User: The target is a CspA-family cold shock protein from Corynebacterium otitidis.

Target sequence: MPRGKVKWYDADKGFGFASNPGFEDVYIGKQVLPEGVDELFPGQRVEFDFASGRRGPQALRLAVLDKPRTPHHKHSPEELNSMIEDVVRLLEGGVQSQLRNGRFPGRKEGEQVAEILRAIAAELDR

Starting minibinder: SEVEELIEELYEAYFKTWRSFSRIWDYLEENGESEEYLERVKRMMIRLYEANDEAIKELEKLL

A model of the two together, with the target as the first chain:
Amino acid sequence: MPRGKVKWYDADKGFGFASNPGFEDVYIGKQVLPEGVDELFPGQRVEFDFASGRRGPQALRLAVLDKPRTPHHKHSPEELNSMIEDVVRLLEGGVQSQLRNGRFPGRKEGEQVAEILRAIAAELDR
Amino acid sequence: SEVEELIEELYEAYFKTWRSFSRIWDYLEENGESEEYLERVKRMMIRLYEANDEAIKELEKLL
Repeated sequence: MPRGKVKWYDADKGFGFASNPGFEDVYIGKQVLPEGVDELFPGQRVEFDFASGRRGPQALRLAVLDKPRTPHHKHSPEELNSMIEDVVRLLEGGVQSQLRNGRFPGRKEGEQVAEILRAIAAELDR
Repeated sequence: SEVEELIEELYEAYFKTWRSFSRIWDYLEENGESEEYLERVKRMMIRLYEANDEAIKELEKLL
């Protein structure tokens, strides 16, 4: 089955389109959305089969291959850089020194660092 | 029939115009344009689809 990426989907109108690399965009009607899926988001990877319709390919079946991604940044470049600077300081000043001494960081320290790392990763992986 | 030919012309116009909008979308997305700007382009693509669909449906009443 062909694989592509959601270009956009409008839940109010009940349709959208997916890219099909090297080929025409594929129409996605709300009737082909998987059970429990009410909308799609730009950049979601999808797998589909399709038939020729009067306005080009139309999806007959669709499966969503990955989680929705947000298309906008929650943080400015300056804010993201500050978060990176902060986490580098926490890693160098605390976590790595403890690991070099054969110890793991405590639960609260580990949770704090992990939360910042997840936020940075989410922002970079858009 | 002439009506059928006009309907085919509308489909062909749709395909050409859609391809251009799809390339514009891809360009803007690849260049990190704001979500608001992409939303405006999405609205134009929706209007193109709906206007073409409506026009064809009206012509089909003549068949």

Expert: All structures and binding effects discussed here are inferred by computation rather than observed.

User: What does R19→L + E60→H do? In the binder's first helix, R19 forms a salt bridge with target E24. E60, in the second, only grazes target R54.

Expert: Predicted binding is sharply reduced. L19 still touches target E24 but cannot pair with its charge, and H60 has no lasting contact. The missing salt bridge may contribute, though the two substitutions cannot be separated. The starting design remains the reference.

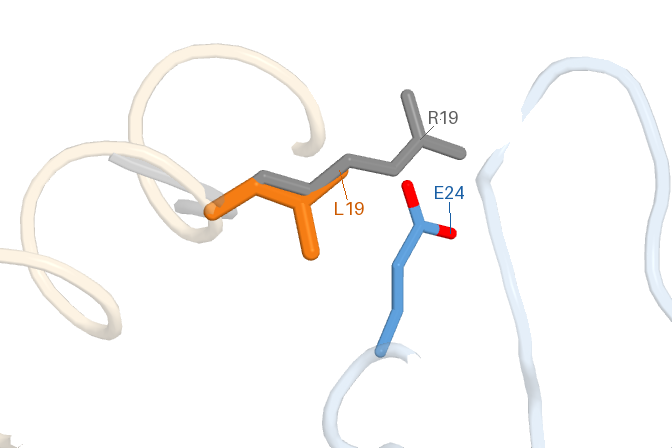
R19→L beside target E24, with the old binder laid onto the new pose, the old side chain gray, the new orange and the target's residues blue. Here and below, any dashes link polar atoms that lie close in one sampled model; some don't hold up in repeat predictions, and the text doesn't count them.

User: And Y14→Q + M45→W + Y49→I? Binder Y14 touches target R55, M45 touches target W8, and Y49 lies against target F15, F17, Y27 and R55.

Expert: This design comes out far behind in the prediction. Q14 hydrogen-bonds to target R55 and W45 reaches target W8 and F17, but I49 keeps only target F15. A short, branched side chain probably cannot span this aromatic surface.

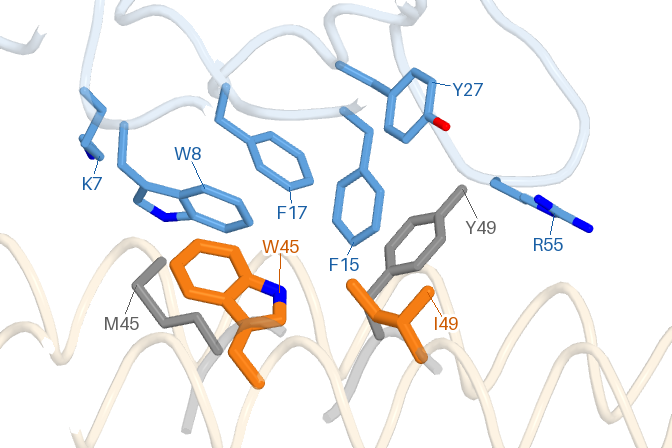
Y49→I and M45→W with target K7, W8, F15, F17, Y27 and R55.

User: What about E35→Q + Y49→E? Binder E35 hydrogen-bonds to target H72, and Y49 covers the aromatic patch on the target's strands.

Expert: The pair is predicted to be damaging. Q35 lets go of target H72. E49 touches target F15 and forms a salt bridge with R55, but misses F17 and Y27. The new charge pair may not repay the lost coverage.

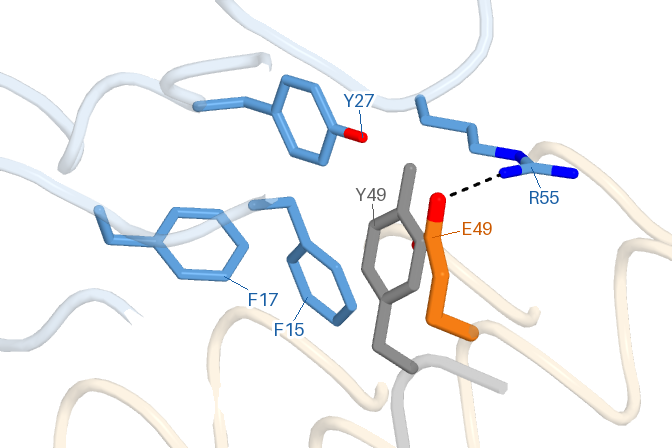
Y49→E with target F15, F17, Y27 and R55.

User: How does F15→N + W25→Y fare? In the first helix, binder F15 rests on target loop residues R55 and G56, and W25 on target K7 and W8.

Expert: Predicted binding is essentially unchanged, and the reference stays. N15 touches target R55 and hydrogen-bonds to the backbone of R54, while Y25 keeps the tryptophan's partners. A polar bond and a smaller ring seem to be adequate replacements.

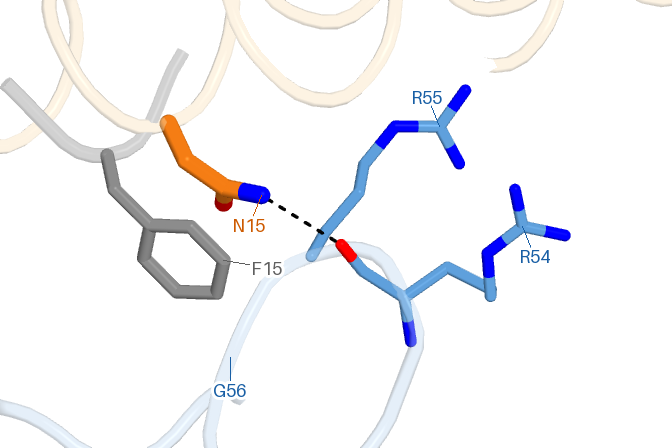
F15→N with target R54, R55 and G56.

User: Take W18→M + E50→W. Binder W18 contacts target W8 and F17 and hydrogen-bonds to D25; E50 forms a salt bridge with target K13.

Expert: That comes out behind in the prediction. M18 keeps only target F17, and W50 just brushes target K13 and F15. Trading a charge pair for a large ring that makes little contact is a plausible cost, although position 18 changes too.

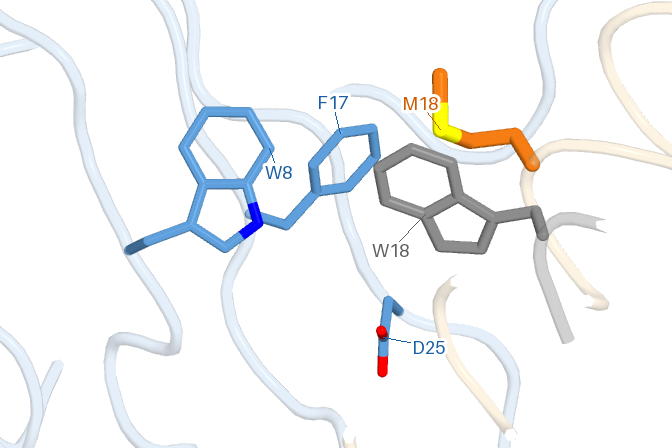
W18→M with target W8, F17 and D25.

User: What happens with M45→V + I46→L + D53→S, all in the second helix? Binder M45 touches target W8, I46 sits among target W8, D10, K13 and F15, and D53 pairs with target R55.

Expert: Predicted binding is greatly reduced. The complex is too uncertain for new contacts to be read. Valine is shorter, leucine branches differently and serine has no charge, so any of them could disturb the fit.

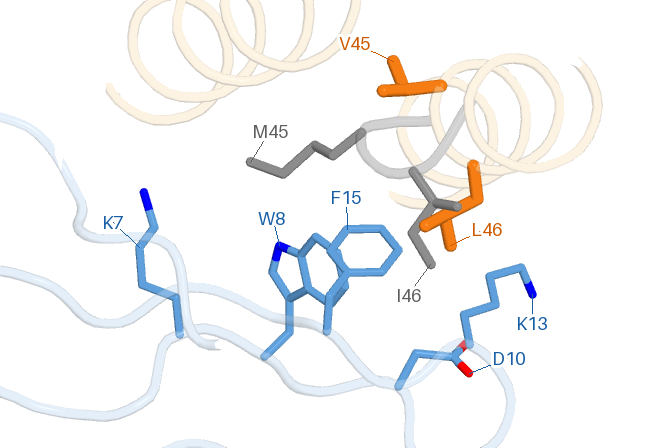
I46→L and M45→V with target K7, W8, D10, K13 and F15.

User: And W18→Y + D26→E + E50→F? Binder W18 meets target W8, F17 and D25, while D26 and E50 form salt bridges with target K7 and K13, respectively.

Expert: Together they are predicted to be very damaging. Y18 keeps target F17 and the bond to D25. E26 still pairs with target K7 but lies near the like-charged D25. F50 touches target K13 and F15 without a salt bridge, so poorer charge matching may be involved.

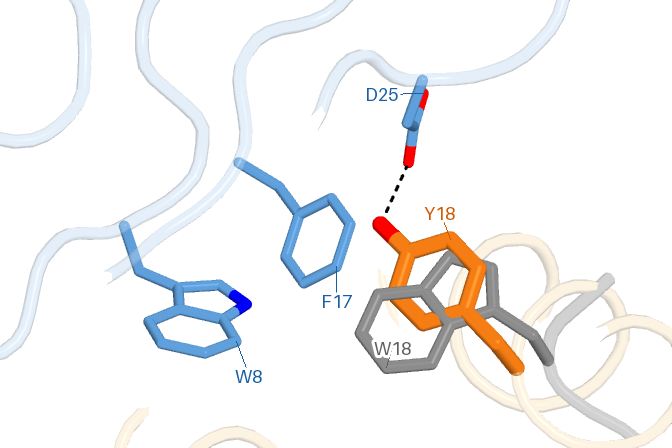
W18→Y with target W8, F17 and D25.

User: What of E35→Q + E50→P? These remove the binder glutamates that engage target H72 and K13.

Expert: Predicted binding is reduced. Q35 has no stable partner, and P50 touches target F15 instead of K13. Proline also lacks the backbone hydrogen that a helix uses for bonding, so it may distort the second helix.

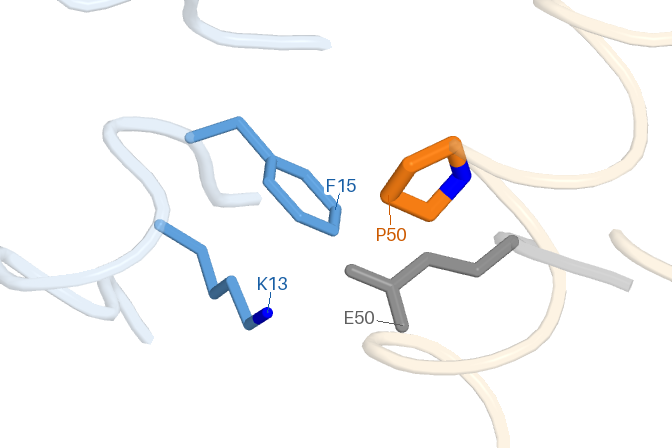
E50→P with target K13 and F15.

User: Consider W18→M + Y49→M + I56→Y. Binder W18 and Y49 both contact the target's aromatic patch, whereas I56 only skims target R55.

Expert: The prediction puts this far behind, with no reliable placement of the binder. Flexible methionines may fit the patch poorly, or the tyrosine may crowd the loop, but there are no contacts to decide between these ideas.

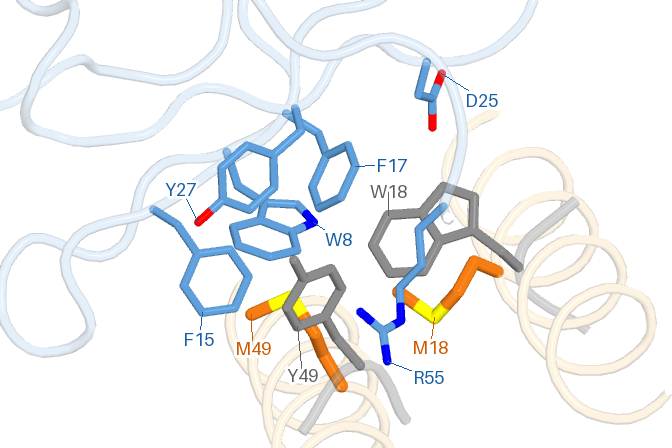
Y49→M and W18→M, laid onto the earlier design's pose, with target W8, F15, F17, D25, Y27 and R55.

User: How about Y11→E + K42→E? Binder Y11 lies against target R54 and R55; K42 touches target W8 and forms a salt bridge with D10.

Expert: A large reduction in binding is predicted, and the binding mode is unresolved. Glutamate at 42 would face the negative charge of target D10, making repulsion a reasonable suspect, though the lost tyrosine could matter too.

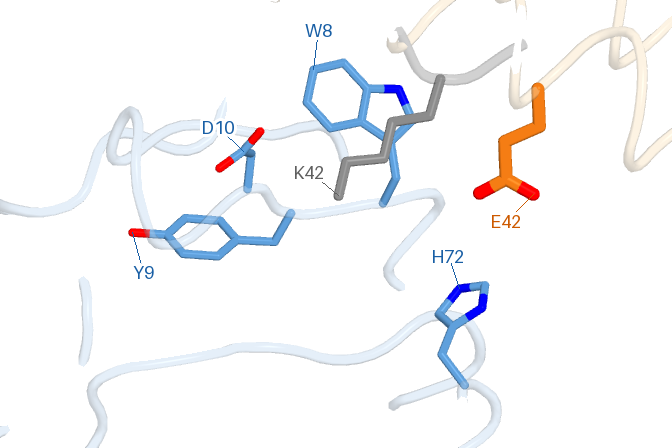
K42→E with target W8, Y9, D10 and H72.

User: What does Y11→Q + Y14→W + I46→K give? Both binder tyrosines touch target R55, and I46 nestles among target W8, D10, K13 and F15.

Expert: These substitutions are predicted to be severely damaging. No dependable complex emerges. Lysine would bring a charge between aromatic rings and close to target K13, which may be unfavorable, but its effect is not isolated.

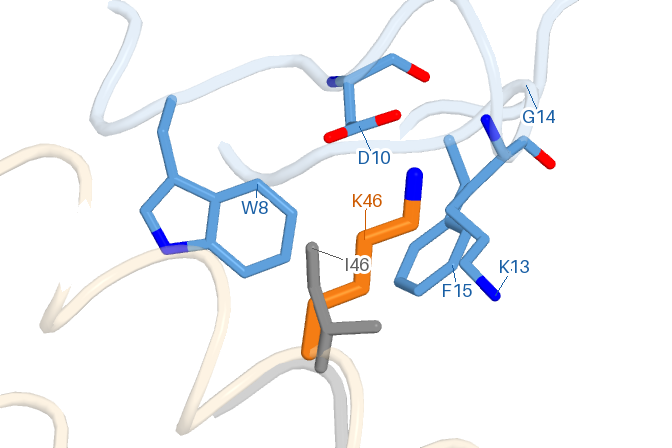
I46→K, laid onto the earlier design's pose, with target W8, D10, K13, G14 and F15.

User: And E29→L + E50→D? Binder E29 forms a salt bridge with target K5, and E50 both pairs with and lies along target K13.

Expert: Predicted binding is heavily reduced. L29 makes no lasting contact. D50 keeps the salt bridge but no longer lies along target K13, suggesting that length matters as well as charge. The contacts do not fully explain so large a drop.

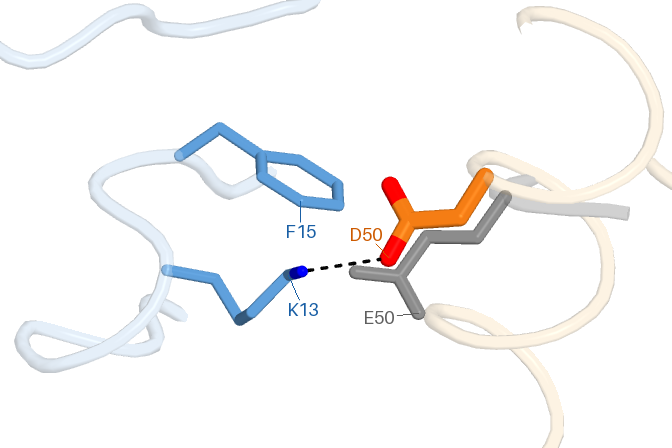
E50→D with target K13 and F15.

User: What about W18→I + W25→Y + E35→R? Binder W18 touches target W8, F17 and D25, W25 touches target K7 and W8, and E35 bonds to target H72.

Expert: It falls far behind in the prediction, and where the binder sits is unclear. W25→Y appeared earlier in a tolerated design, so suspicion leans toward the branched isoleucine or the charge reversal.

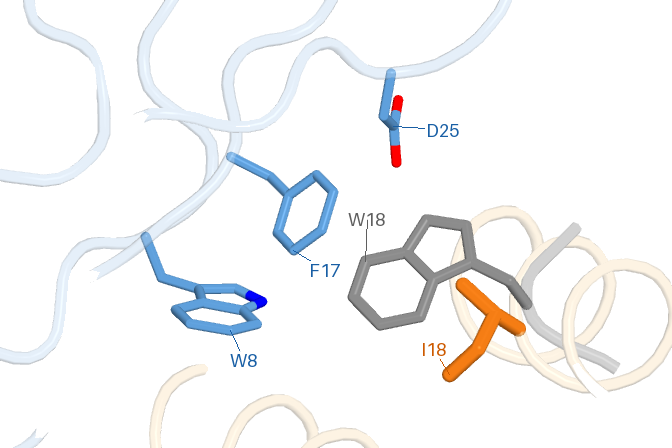
W18→I, laid onto the earlier design's pose, with target W8, F17 and D25.

User: How does W18→F + D53→E compare? Binder W18 contacts target W8, F17 and D25; D53 rests against target R55 in a salt bridge.

Expert: Predicted binding is reduced. F18 keeps only target F17, and E53 holds the salt bridge with less close contact. Binder Y49 also slips off target F17, so the fit over the aromatic patch may be poorer.

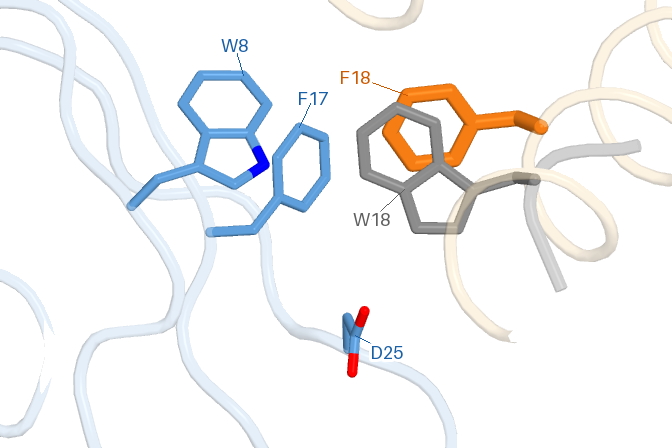
W18→F with target W8, F17 and D25.

User: And W25→F + N52→D? Binder W25 lies on target K7 and W8, and N52 hydrogen-bonds to target R55.

Expert: The pair is predicted to be highly damaging and yields no trustworthy arrangement. Simple chemistry does not explain this, since phenylalanine remains aromatic and aspartate could in principle pair with arginine.

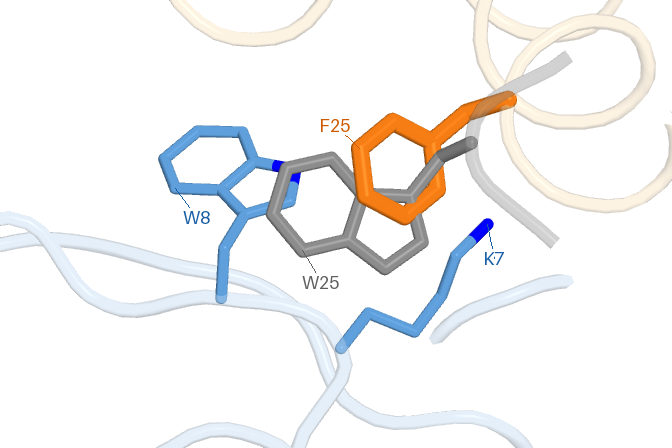
W25→F with target K7 and W8.

User: What does D53→E + A55→E + I56→V do? In the second helix, binder D53 pairs with target R55, A55 has no lasting contact, and I56 grazes target R55.

Expert: Predicted binding is improved, and this design becomes the reference. E53 keeps both close contact and the salt bridge with target R55, while E55 and V56 have no stable partners. Glutamate favors helices more than aspartate, which may help. However, D53→E also appeared in a design that fell behind, and the contacts do not explain the gain.

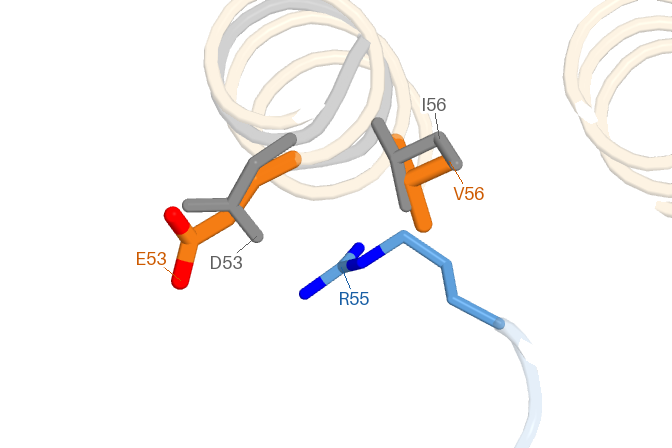
D53→E and I56→V with target R55.

User: On that reference, what about W18→N + Y49→R? Binder W18 here touches target F17 and hydrogen-bonds to D25, and Y49 covers target F15, F17, Y27 and R55.

Expert: This comes out ahead in the prediction and becomes the reference. N18 only brushes target F17. R49 lies against target F15, Y27 and R55, despite sharing the last one's charge. Arginine's long chain and flat, positive tip suit aromatic rings, which may explain why it retains target Y27 where isoleucine and glutamate did not. Binder S22 also gains a backbone hydrogen bond with target K7. Neither substitution can be credited alone.

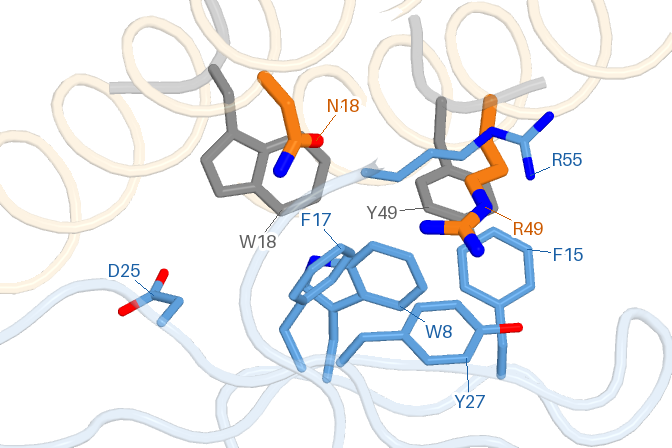
Y49→R and W18→N with target W8, F15, F17, D25, Y27 and R55.

User: Which design is best overall, and what does this target want?

Expert: The best carries W18→N + Y49→R + D53→E + A55→E + I56→V. Its modelled interface is confident, and its predicted binding is far better than the starting design's.

Final sequence: SEVEELIEELYEAYFKTNRSFSRIWDYLEENGESEEYLERVKRMMIRLREANEEEVKELEKLL

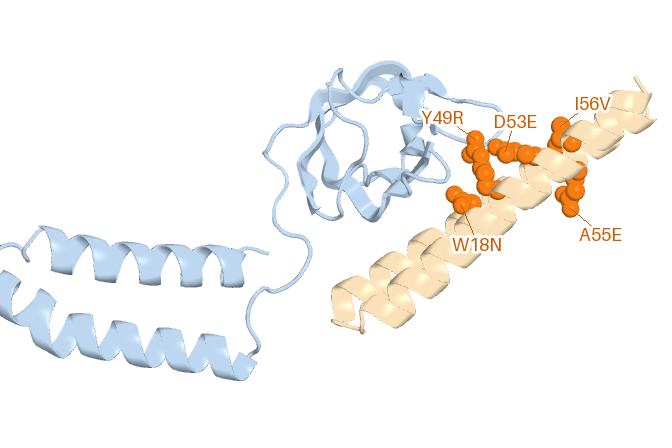
The whole final complex, with the target pale blue, the binder pale orange and side chains that differ from the start as orange spheres.

The predictions favor covering the target's exposed aromatic rings. Binder W25, M45 and I46 supply bulky or hydrophobic side chains around target W8, F15 and F17. Position 49 appears to need a long reach and a flat end, as in tyrosine or arginine, to meet target Y27. Position 18 need not be aromatic, at least alongside R49.

Around that patch, they favor complementary charges: binder R19 for target E24, D26 for target K7, K42 and R43 for target D10, and E50 for target K13. The target's R54–R55 loop is held by binder E8, the tyrosines at 11 and 14, and the hydrogen-bonding N52.

They argue for avoiding an acid at 42, a charge at 46, short or acidic side chains at 49, and replacing the glutamate at 50. Every design changes several positions at once, so these preferences remain inferences.